Nanobody variants against a DUF503 domain-containing protein

The target was a DUF503 domain-containing protein from a Clostridia bacterium. Its site comprised a strand of mixed acidic and hydrophobic residues, one face of a helix, and nearby strand and loop residues. All structures and outcomes described here were computed, and none was tested by experiment.

Target sequence: MNSLRPGEKKKNMLVGTCFLTLYIHSSISLKDKRRVVQGLCHRLRKRFPVCVAEIDYQEYWQKAGLGVAYLSNESSQIYRVLQQVVNYVDCSADVEIVDFFIEIL

Starting nanobody: QVQLQESGGGLVQAGGSLRLSCTTSGFTFGITRLSWFRQAPGEEREFVGRIRISDGSTRYADSVKGRFTISRDNAKNTFYLQMNSLKTEDTAVYYCAALQLTPSGSYWGQGTQVTVSS

In silico complex, binder last:
Amino acid sequence: MNSLRPGEKKKNMLVGTCFLTLYIHSSISLKDKRRVVQGLCHRLRKRFPVCVAEIDYQEYWQKAGLGVAYLSNESSQIYRVLQQVVNYVDCSADVEIVDFFIEIL
Amino acid sequence: QVQLQESGGGLVQAGGSLRLSCTTSGFTFGITRLSWFRQAPGEEREFVGRIRISDGSTRYADSVKGRFTISRDNAKNTFYLQMNSLKTEDTAVYYCAALQLTPSGSYWGQGTQVTVSS
């Protein structure tokens, strides 16, 4: 990994993803759920250098699938940032994590 | 090897009580939180409650507040769900799930059946 030949990629570009399945225990409508999820996404974008969106379960009142992506040239940094995201969401009063999965593409 | 194993499920009459156990093993750096979920046939998996390891705080779904209590033993490898004043709508397979942040992972038991008869 010390040098590149002509025609080789000049830098490593790694994309890490984290998919979180969330339960919103206090939500009683799609409007309530979307407000909670939009607020969480806003806080995540402000706090972390990530892309984030609700990508599954949009029609569920108490369930959301949240996708998070982070670009780096080091896998260790990807895991560090995405683990910090999971920890932040775990400490949120608004949601409970049902499951999550981190993957480097 | 990480494992979670639920036990203590069974058949109980409405108004009765059960205590479920979740035994954890193989977590080198420990668990960040332990959660209970349940799933009735044809239904989505539903949050029941959780205990956060760092401060021992608990949270419960509105449907079980005041009836269910999560605790753990002093050795920190077994967690309990005490279920009181059981109703027929509590009938489900109950799962424990553990969240670990270092290394990161989410782990699930195989579930234990709870059946509440009228």

Residues are numbered sequentially along each chain, without an antibody numbering scheme. At the start, the binder's R33 in CDR1 and R50 and R59 in CDR2 formed salt bridges with target E96, its framework aromatics lay against target Y23, E96 and V98, and its CDR3 covered target F100 and the helix. Each mutant was made from the best design so far, called the template, and compared with it. Mutations always refer to the binder.

S106V, in CDR3, raised predicted affinity and became the template. The serine had hydrogen-bonded to target D99 and rested against target F100. Valine gave up the hydrogen bond but lay against both residues, and binder L99 gained contact with target I97, although contacts with target Y60 and Q83 were lost elsewhere. A small hydrophobic side chain apparently suited this stretch of strand better than a hydroxyl.

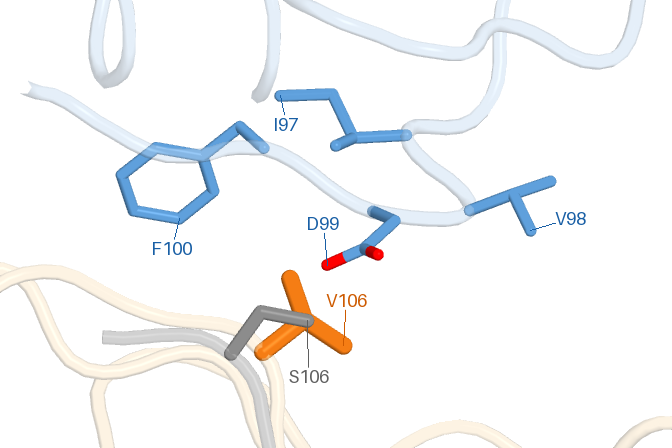
S106V near target I97, V98, D99 and F100, with the old side chain in gray, the new one in orange and target residues in blue. The close-ups each come from a single predicted structure, whose polar contacts are dashed; a bond that most other predictions lack is treated as absent in the text.

R33L, in CDR1, brought a large predicted loss. The arginine had formed salt bridges with target D90 and E96 and a hydrogen bond to the backbone of target I97, linking helix and strand. Leucine's side chain can make none of these bonds, which probably explains why the mutant could not be placed reliably on the target.

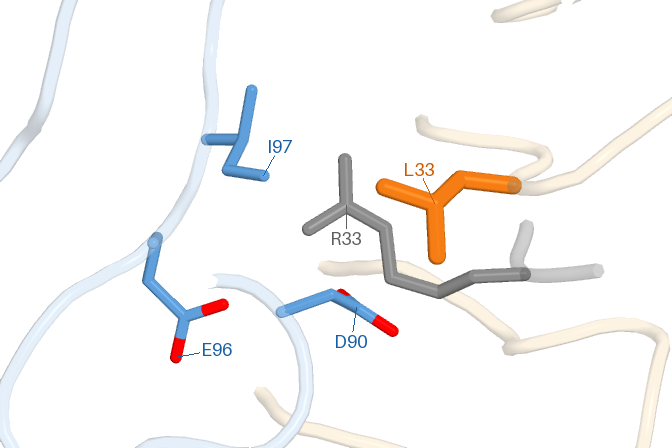
R33L with target D90, E96 and I97.

With V106K, computed binding went down sharply. Valine had sat against target D99 and F100, whereas the lysine mutant gave no dependable complex. A nearby aspartate might seem to invite a positive charge, but lysine is long, flexible and costly to shield from water, and the position seemed to prefer compact nonpolar contact.

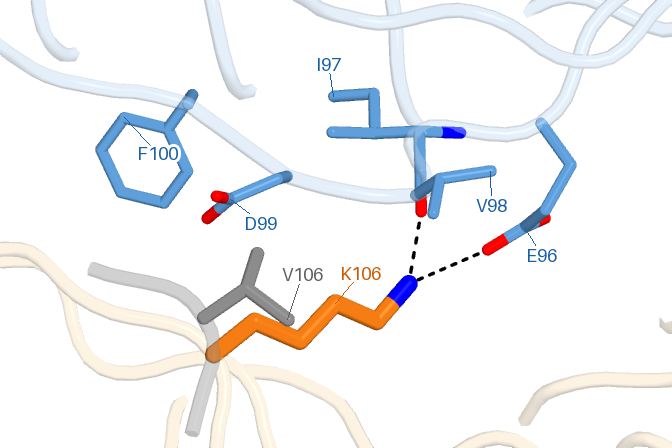
V106K beside the target residues from E96 to F100.

The CDR3 double mutant T102N and G105I had far lower predicted affinity. Binder T102 had only grazed target Q83, and binder G105 had only grazed target F100, so little direct contact was at stake. The mutant had no trustworthy bound arrangement. A change in loop shape is plausible, but the loss could not be assigned to either mutation alone.

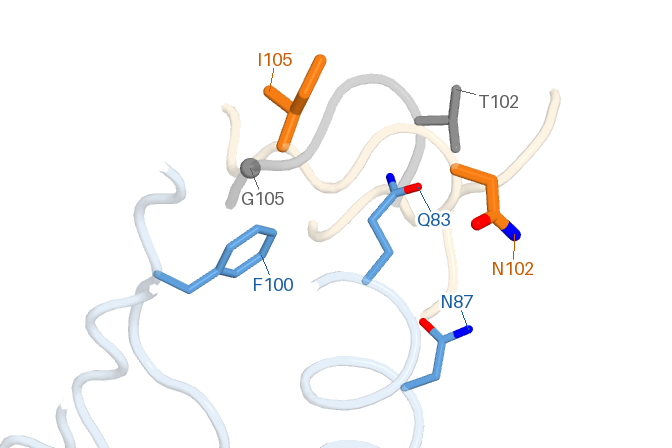
T102N and G105I with target Q83, N87 and F100.

R33Y lowered computed binding greatly and left the placement of the binder uncertain. Unlike leucine, tyrosine can donate a side-chain hydrogen bond, yet it has no positive charge to replace arginine's salt bridges with target D90 and E96. Size and polarity alone appeared insufficient beside these acids.

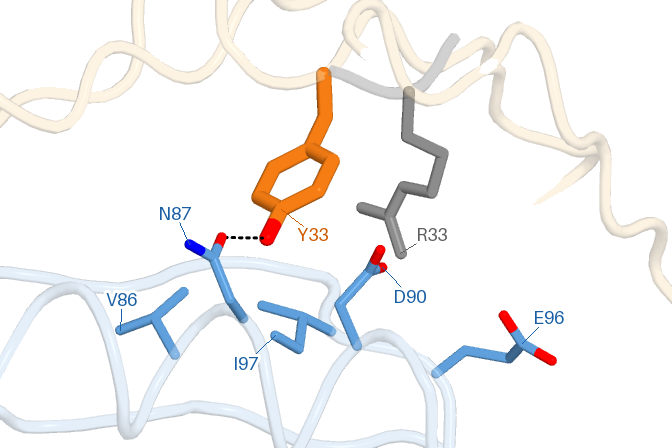
R33Y among target V86, N87, D90, E96 and I97.

A large predicted loss followed S104V, in CDR3. In the template, the serine hydrogen-bonded to target Q83 and touched target F100. Valine removed the hydroxyl and added a branch close to the backbone, either of which may have disturbed the local fit. The modelled complex was too uncertain to distinguish between these explanations.

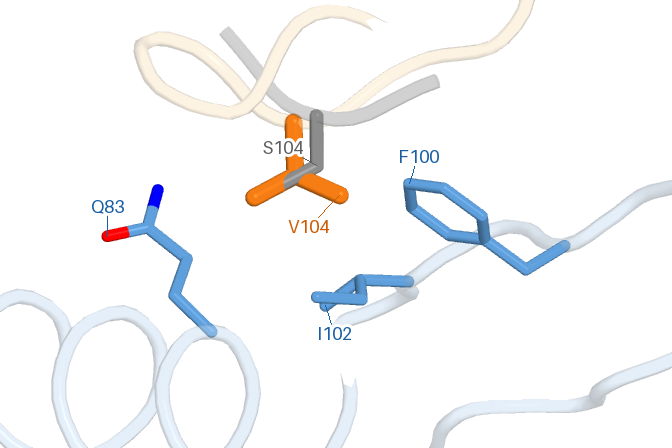
S104V with target Q83, F100 and I102.

S104R made predicted affinity lower. The serine's hydrogen bond to target Q83 disappeared, and arginine only skimmed target F100 and F101. Elsewhere, binder R33 gained contact with target I97 and binder R50 a salt bridge with target E96, but on this template those additions apparently did not offset the looser fit of CDR3.

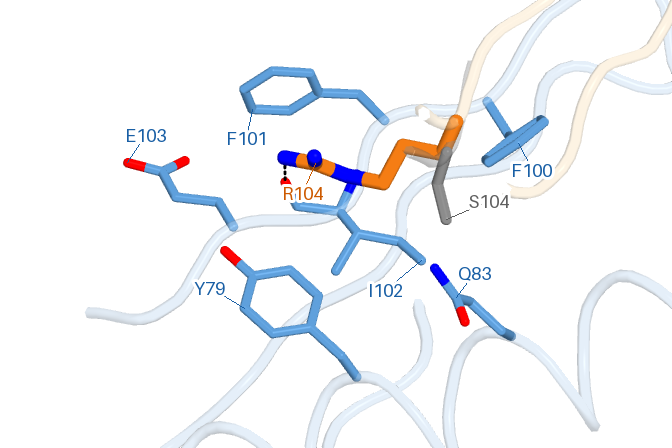
S104R with target Y79, Q83 and F100 to E103.

For G105Y, computed binding fell steeply. Glycine had been at the edge of contact with target F100, and no reliable complex emerged with tyrosine. Glycine allows tight approaches and backbone angles that other residues resist, so it may have mattered for the shape of the loop despite touching so little.

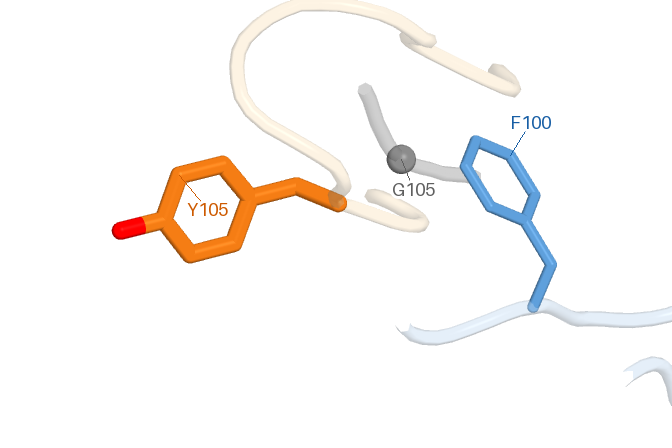
G105Y beside target F100.

R33K with Q100R left predicted affinity about the same, and the template was kept. Lysine preserved the salt bridges with target D90 and E96, though not the hydrogen bond to the backbone of target I97. At binder position 100, in CDR3, both side chains made only marginal contact with target F100. Set beside the leucine and tyrosine mutants, this suggested that positive charge was the main requirement at position 33, although the lysine was never tried alone.

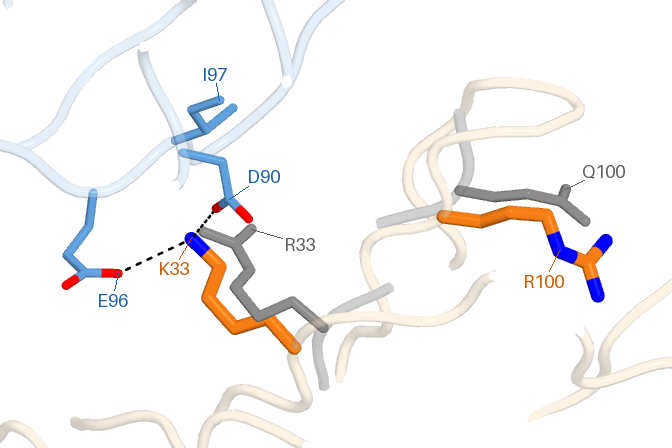
R33K and Q100R with target D90, E96 and I97.

T102L gave a predicted loss. Threonine and leucine each merely brushed target Q83, and nothing changed elsewhere in the interface, so the contacts did not explain the result.

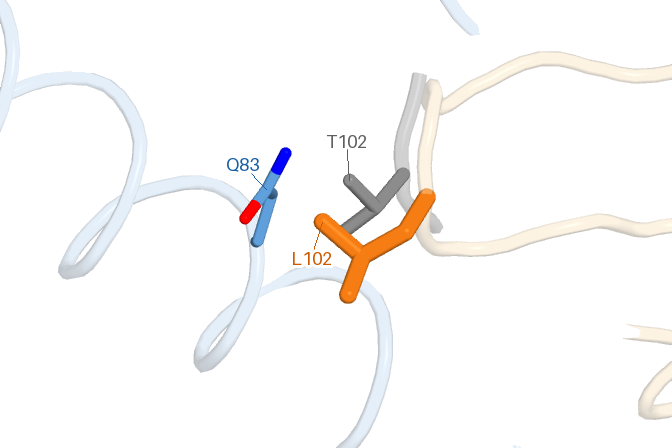
T102L beside target Q83.

When Q100N and V106W were combined, computed binding went far down, and the binder had no well-defined position on the target. Binder Q100 had hardly engaged target F100, while binder V106 had fitted against target D99 and F100. Crowding by the much larger tryptophan is a reasonable guess, but its effect was not separated from that of the asparagine.

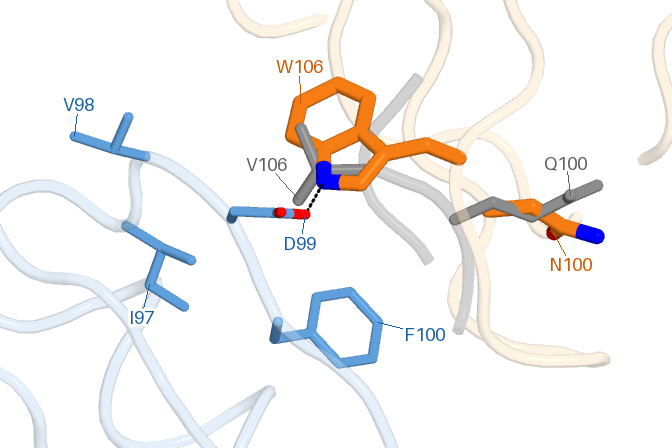
Q100N and V106W with the target residues from I97 to F100.

R52F, in CDR2, produced a predicted gain and joined S106V in the template. Arginine had contacted target C91, and phenylalanine covered both D90 and C91 at the end of the target helix. In the binder's framework, F37 added contacts with target Y23 and E96, and F47 with target H25. The closer packing seemingly outweighed losses that included the salt bridge from binder R59 to target E96 and the hydrogen bond from binder S104 to target Q83.

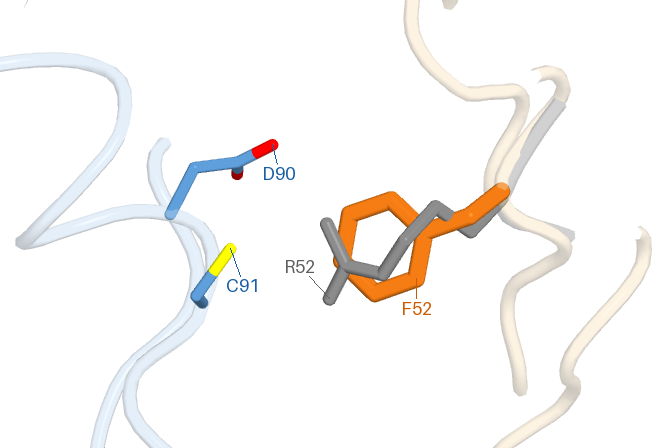
R52F with target D90 and C91.

Predicted affinity was lower for G105A. Alanine, like glycine, scarcely reached target F100, but contacts shifted far from the mutation. Binder F37 lost target Y23 and E96, while binder E44 picked up target Y60 and K63. Since a methyl group was unfavorable and tyrosine much more so, position 105 probably needed glycine's small size or backbone freedom.

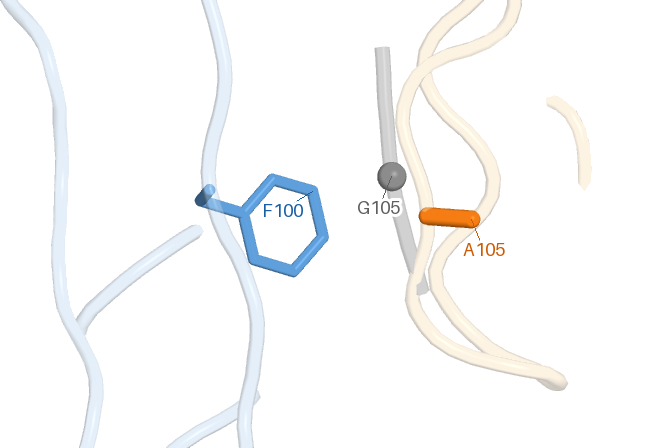
G105A beside target F100.

S104F sent computed binding down by a wide margin. Serine had by now been touching only target F100, whereas phenylalanine lay against target Q83, F100 and I102. However, the backbone of binder L101 lost its hydrogen bond to target Q83, and binder R50 and R59 lost theirs to the backbone of target S92. The ring may have won its local contacts by unsettling the rest of the interface.

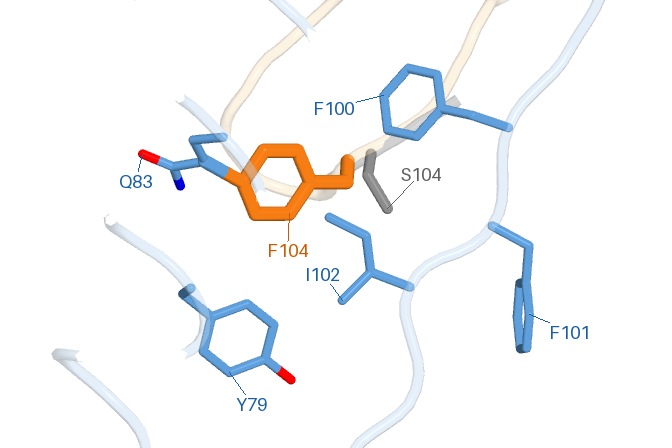
S104F among target Y79, Q83, F100, F101 and I102.

With R50H, in CDR2, computed binding went up, and the mutation was carried forward. Arginine had made a salt bridge with target E96 and hydrogen bonds to the backbone of target D90 and S92. Histidine stayed against E96 and hydrogen-bonded to it, while binder R33 settled more closely on the same glutamate. Because R33 already supplied a countercharge, a shorter, largely neutral partner may have relieved crowding among the binder's arginines.

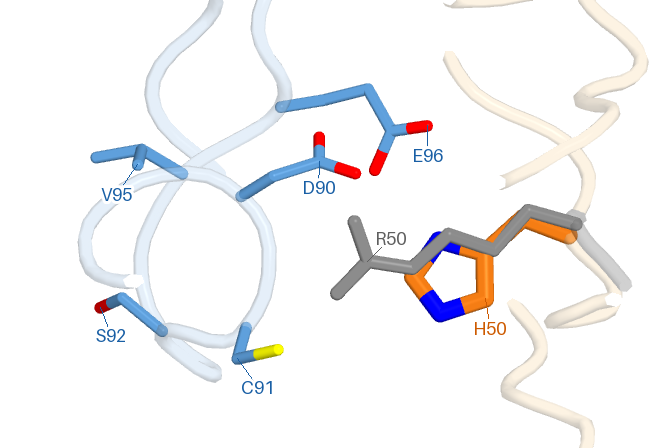
R50H with target D90, C91, S92, V95 and E96.

S104R, made on the template that now carried F52 and H50, gave higher predicted affinity and was kept. The serine's contact with target F100 was exchanged for arginine's with target F101. Binder P103 also came against target Y79 and formed a hydrogen bond between its backbone and that of target I102. The same mutation had earlier been a predicted loss. This time the serine had no hydrogen bond to target Q83 to forfeit, and the loop found new contacts, which may account for the reversal.

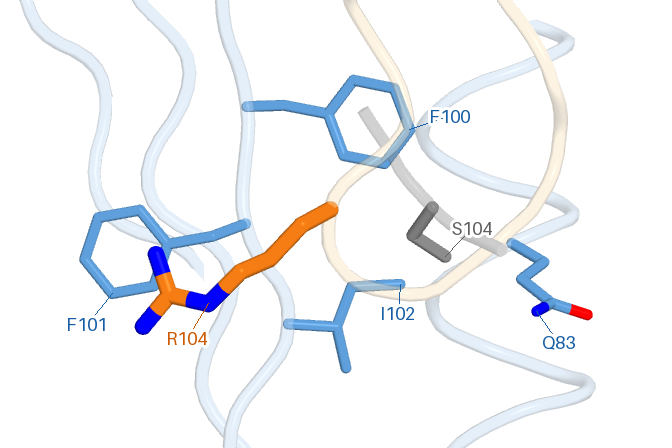
S104R with target Q83, F100, F101 and I102.

Q100S together with R104H yielded a predicted gain, and both entered the template. Where arginine had rested on target F101, histidine spanned target F100, F101 and I102 and hydrogen-bonded to the I102 backbone. Binder P103 lost its new contacts, but binder L99, L101 and V106 added contacts with target V86, Q83 and I97, respectively. Binder position 100 remained peripheral. The contacts pointed toward the histidine, although the smaller serine could have helped the loop settle, so the credit belonged to the pair.

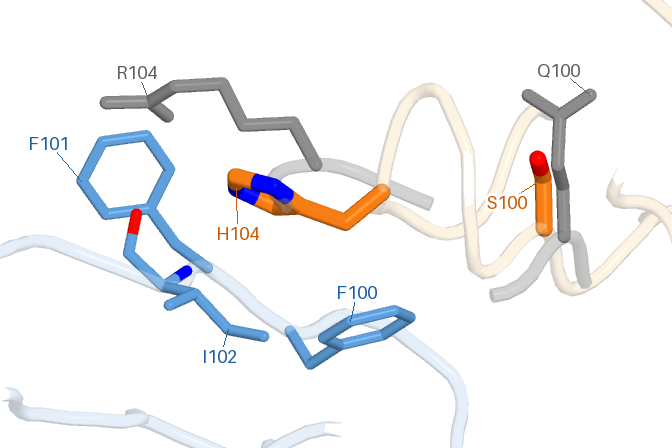
Q100S and R104H with target F100, F101 and I102.

L99F, in CDR3, made predicted affinity much lower. Leucine had nestled between V86 and D90 of the target helix and I97 and F100 of the target strand. Phenylalanine touched the same residues, but the binder shifted, taking its F52 away from target D90 and C91 and loosening its L101 from target Q83. The space seemed to fit leucine and to accept a ring only at the expense of other contacts.

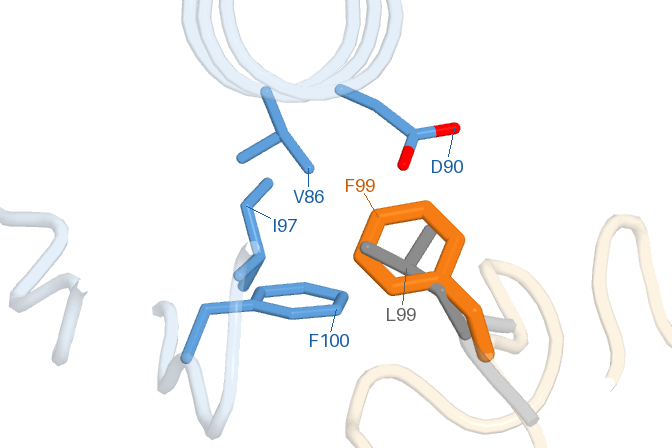
L99F among target V86, D90, I97 and F100.

Computed binding was essentially unchanged by L101F, in CDR3, and the template kept its leucine. That residue had lain against target Q83 and V86, with a hydrogen bond from its backbone to Q83. Phenylalanine also reached target N87 and F100, but the hydrogen bond was absent and binder H104 lost contact with target F101. The gains and losses appeared to cancel.

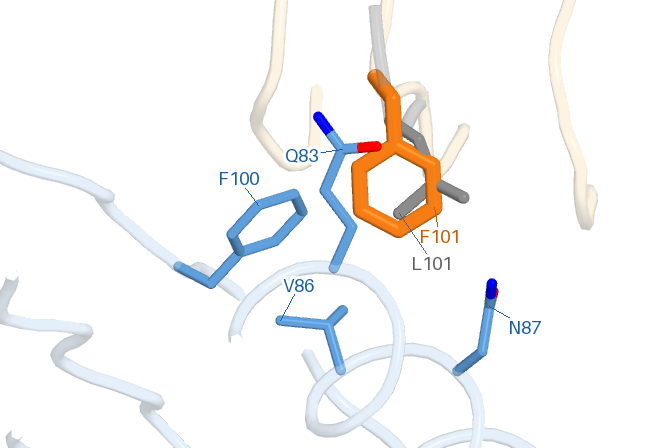
L101F with target Q83, V86, N87 and F100.

The best design overall carried R50H, R52F, Q100S, S104H and S106V relative to the start. Its predicted affinity was far higher than that of the starting nanobody, and its interface was modelled with confidence.

Final nanobody: QVQLQESGGGLVQAGGSLRLSCTTSGFTFGITRLSWFRQAPGEEREFVGHIFISDGSTRYADSVKGRFTISRDNAKNTFYLQMNSLKTEDTAVYYCAALSLTPHGVYWGQGTQVTVSS

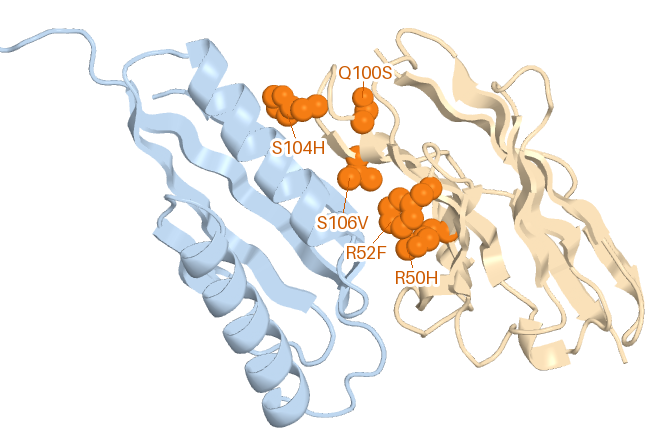
The whole final complex, with the target in pale blue, the binder in pale orange and the side chains that differ from the start as orange spheres.

Around target D90 and E96, the predictions favored a positive side chain at binder position 33, with arginine retained and lysine apparently tolerated. Beside it, they preferred histidine at 50, hydrogen-bonded to target E96, and phenylalanine at 52, against target D90 and C91, over further arginines. Binder S35 also hydrogen-bonded to target E96, binder R59 met target H25 and A93, and binder F37, F47 and W108 covered the surface around target Y23 and V98, though none of these was varied.

Along the target helix and the strand from I97 to I102, the predictions favored a closely fitted CDR3. It had leucine at binder position 99, leucine or phenylalanine at 101, threonine at 102, glycine at 105 and a compact valine at 106. Histidine at 104, reaching the target backbone, did best in company with serine at 100. The predictions argued against removing the charge at 33, adding a side chain at 105, and placing phenylalanine at 99, leucine at 102, valine or phenylalanine at 104, or lysine and possibly tryptophan at 106.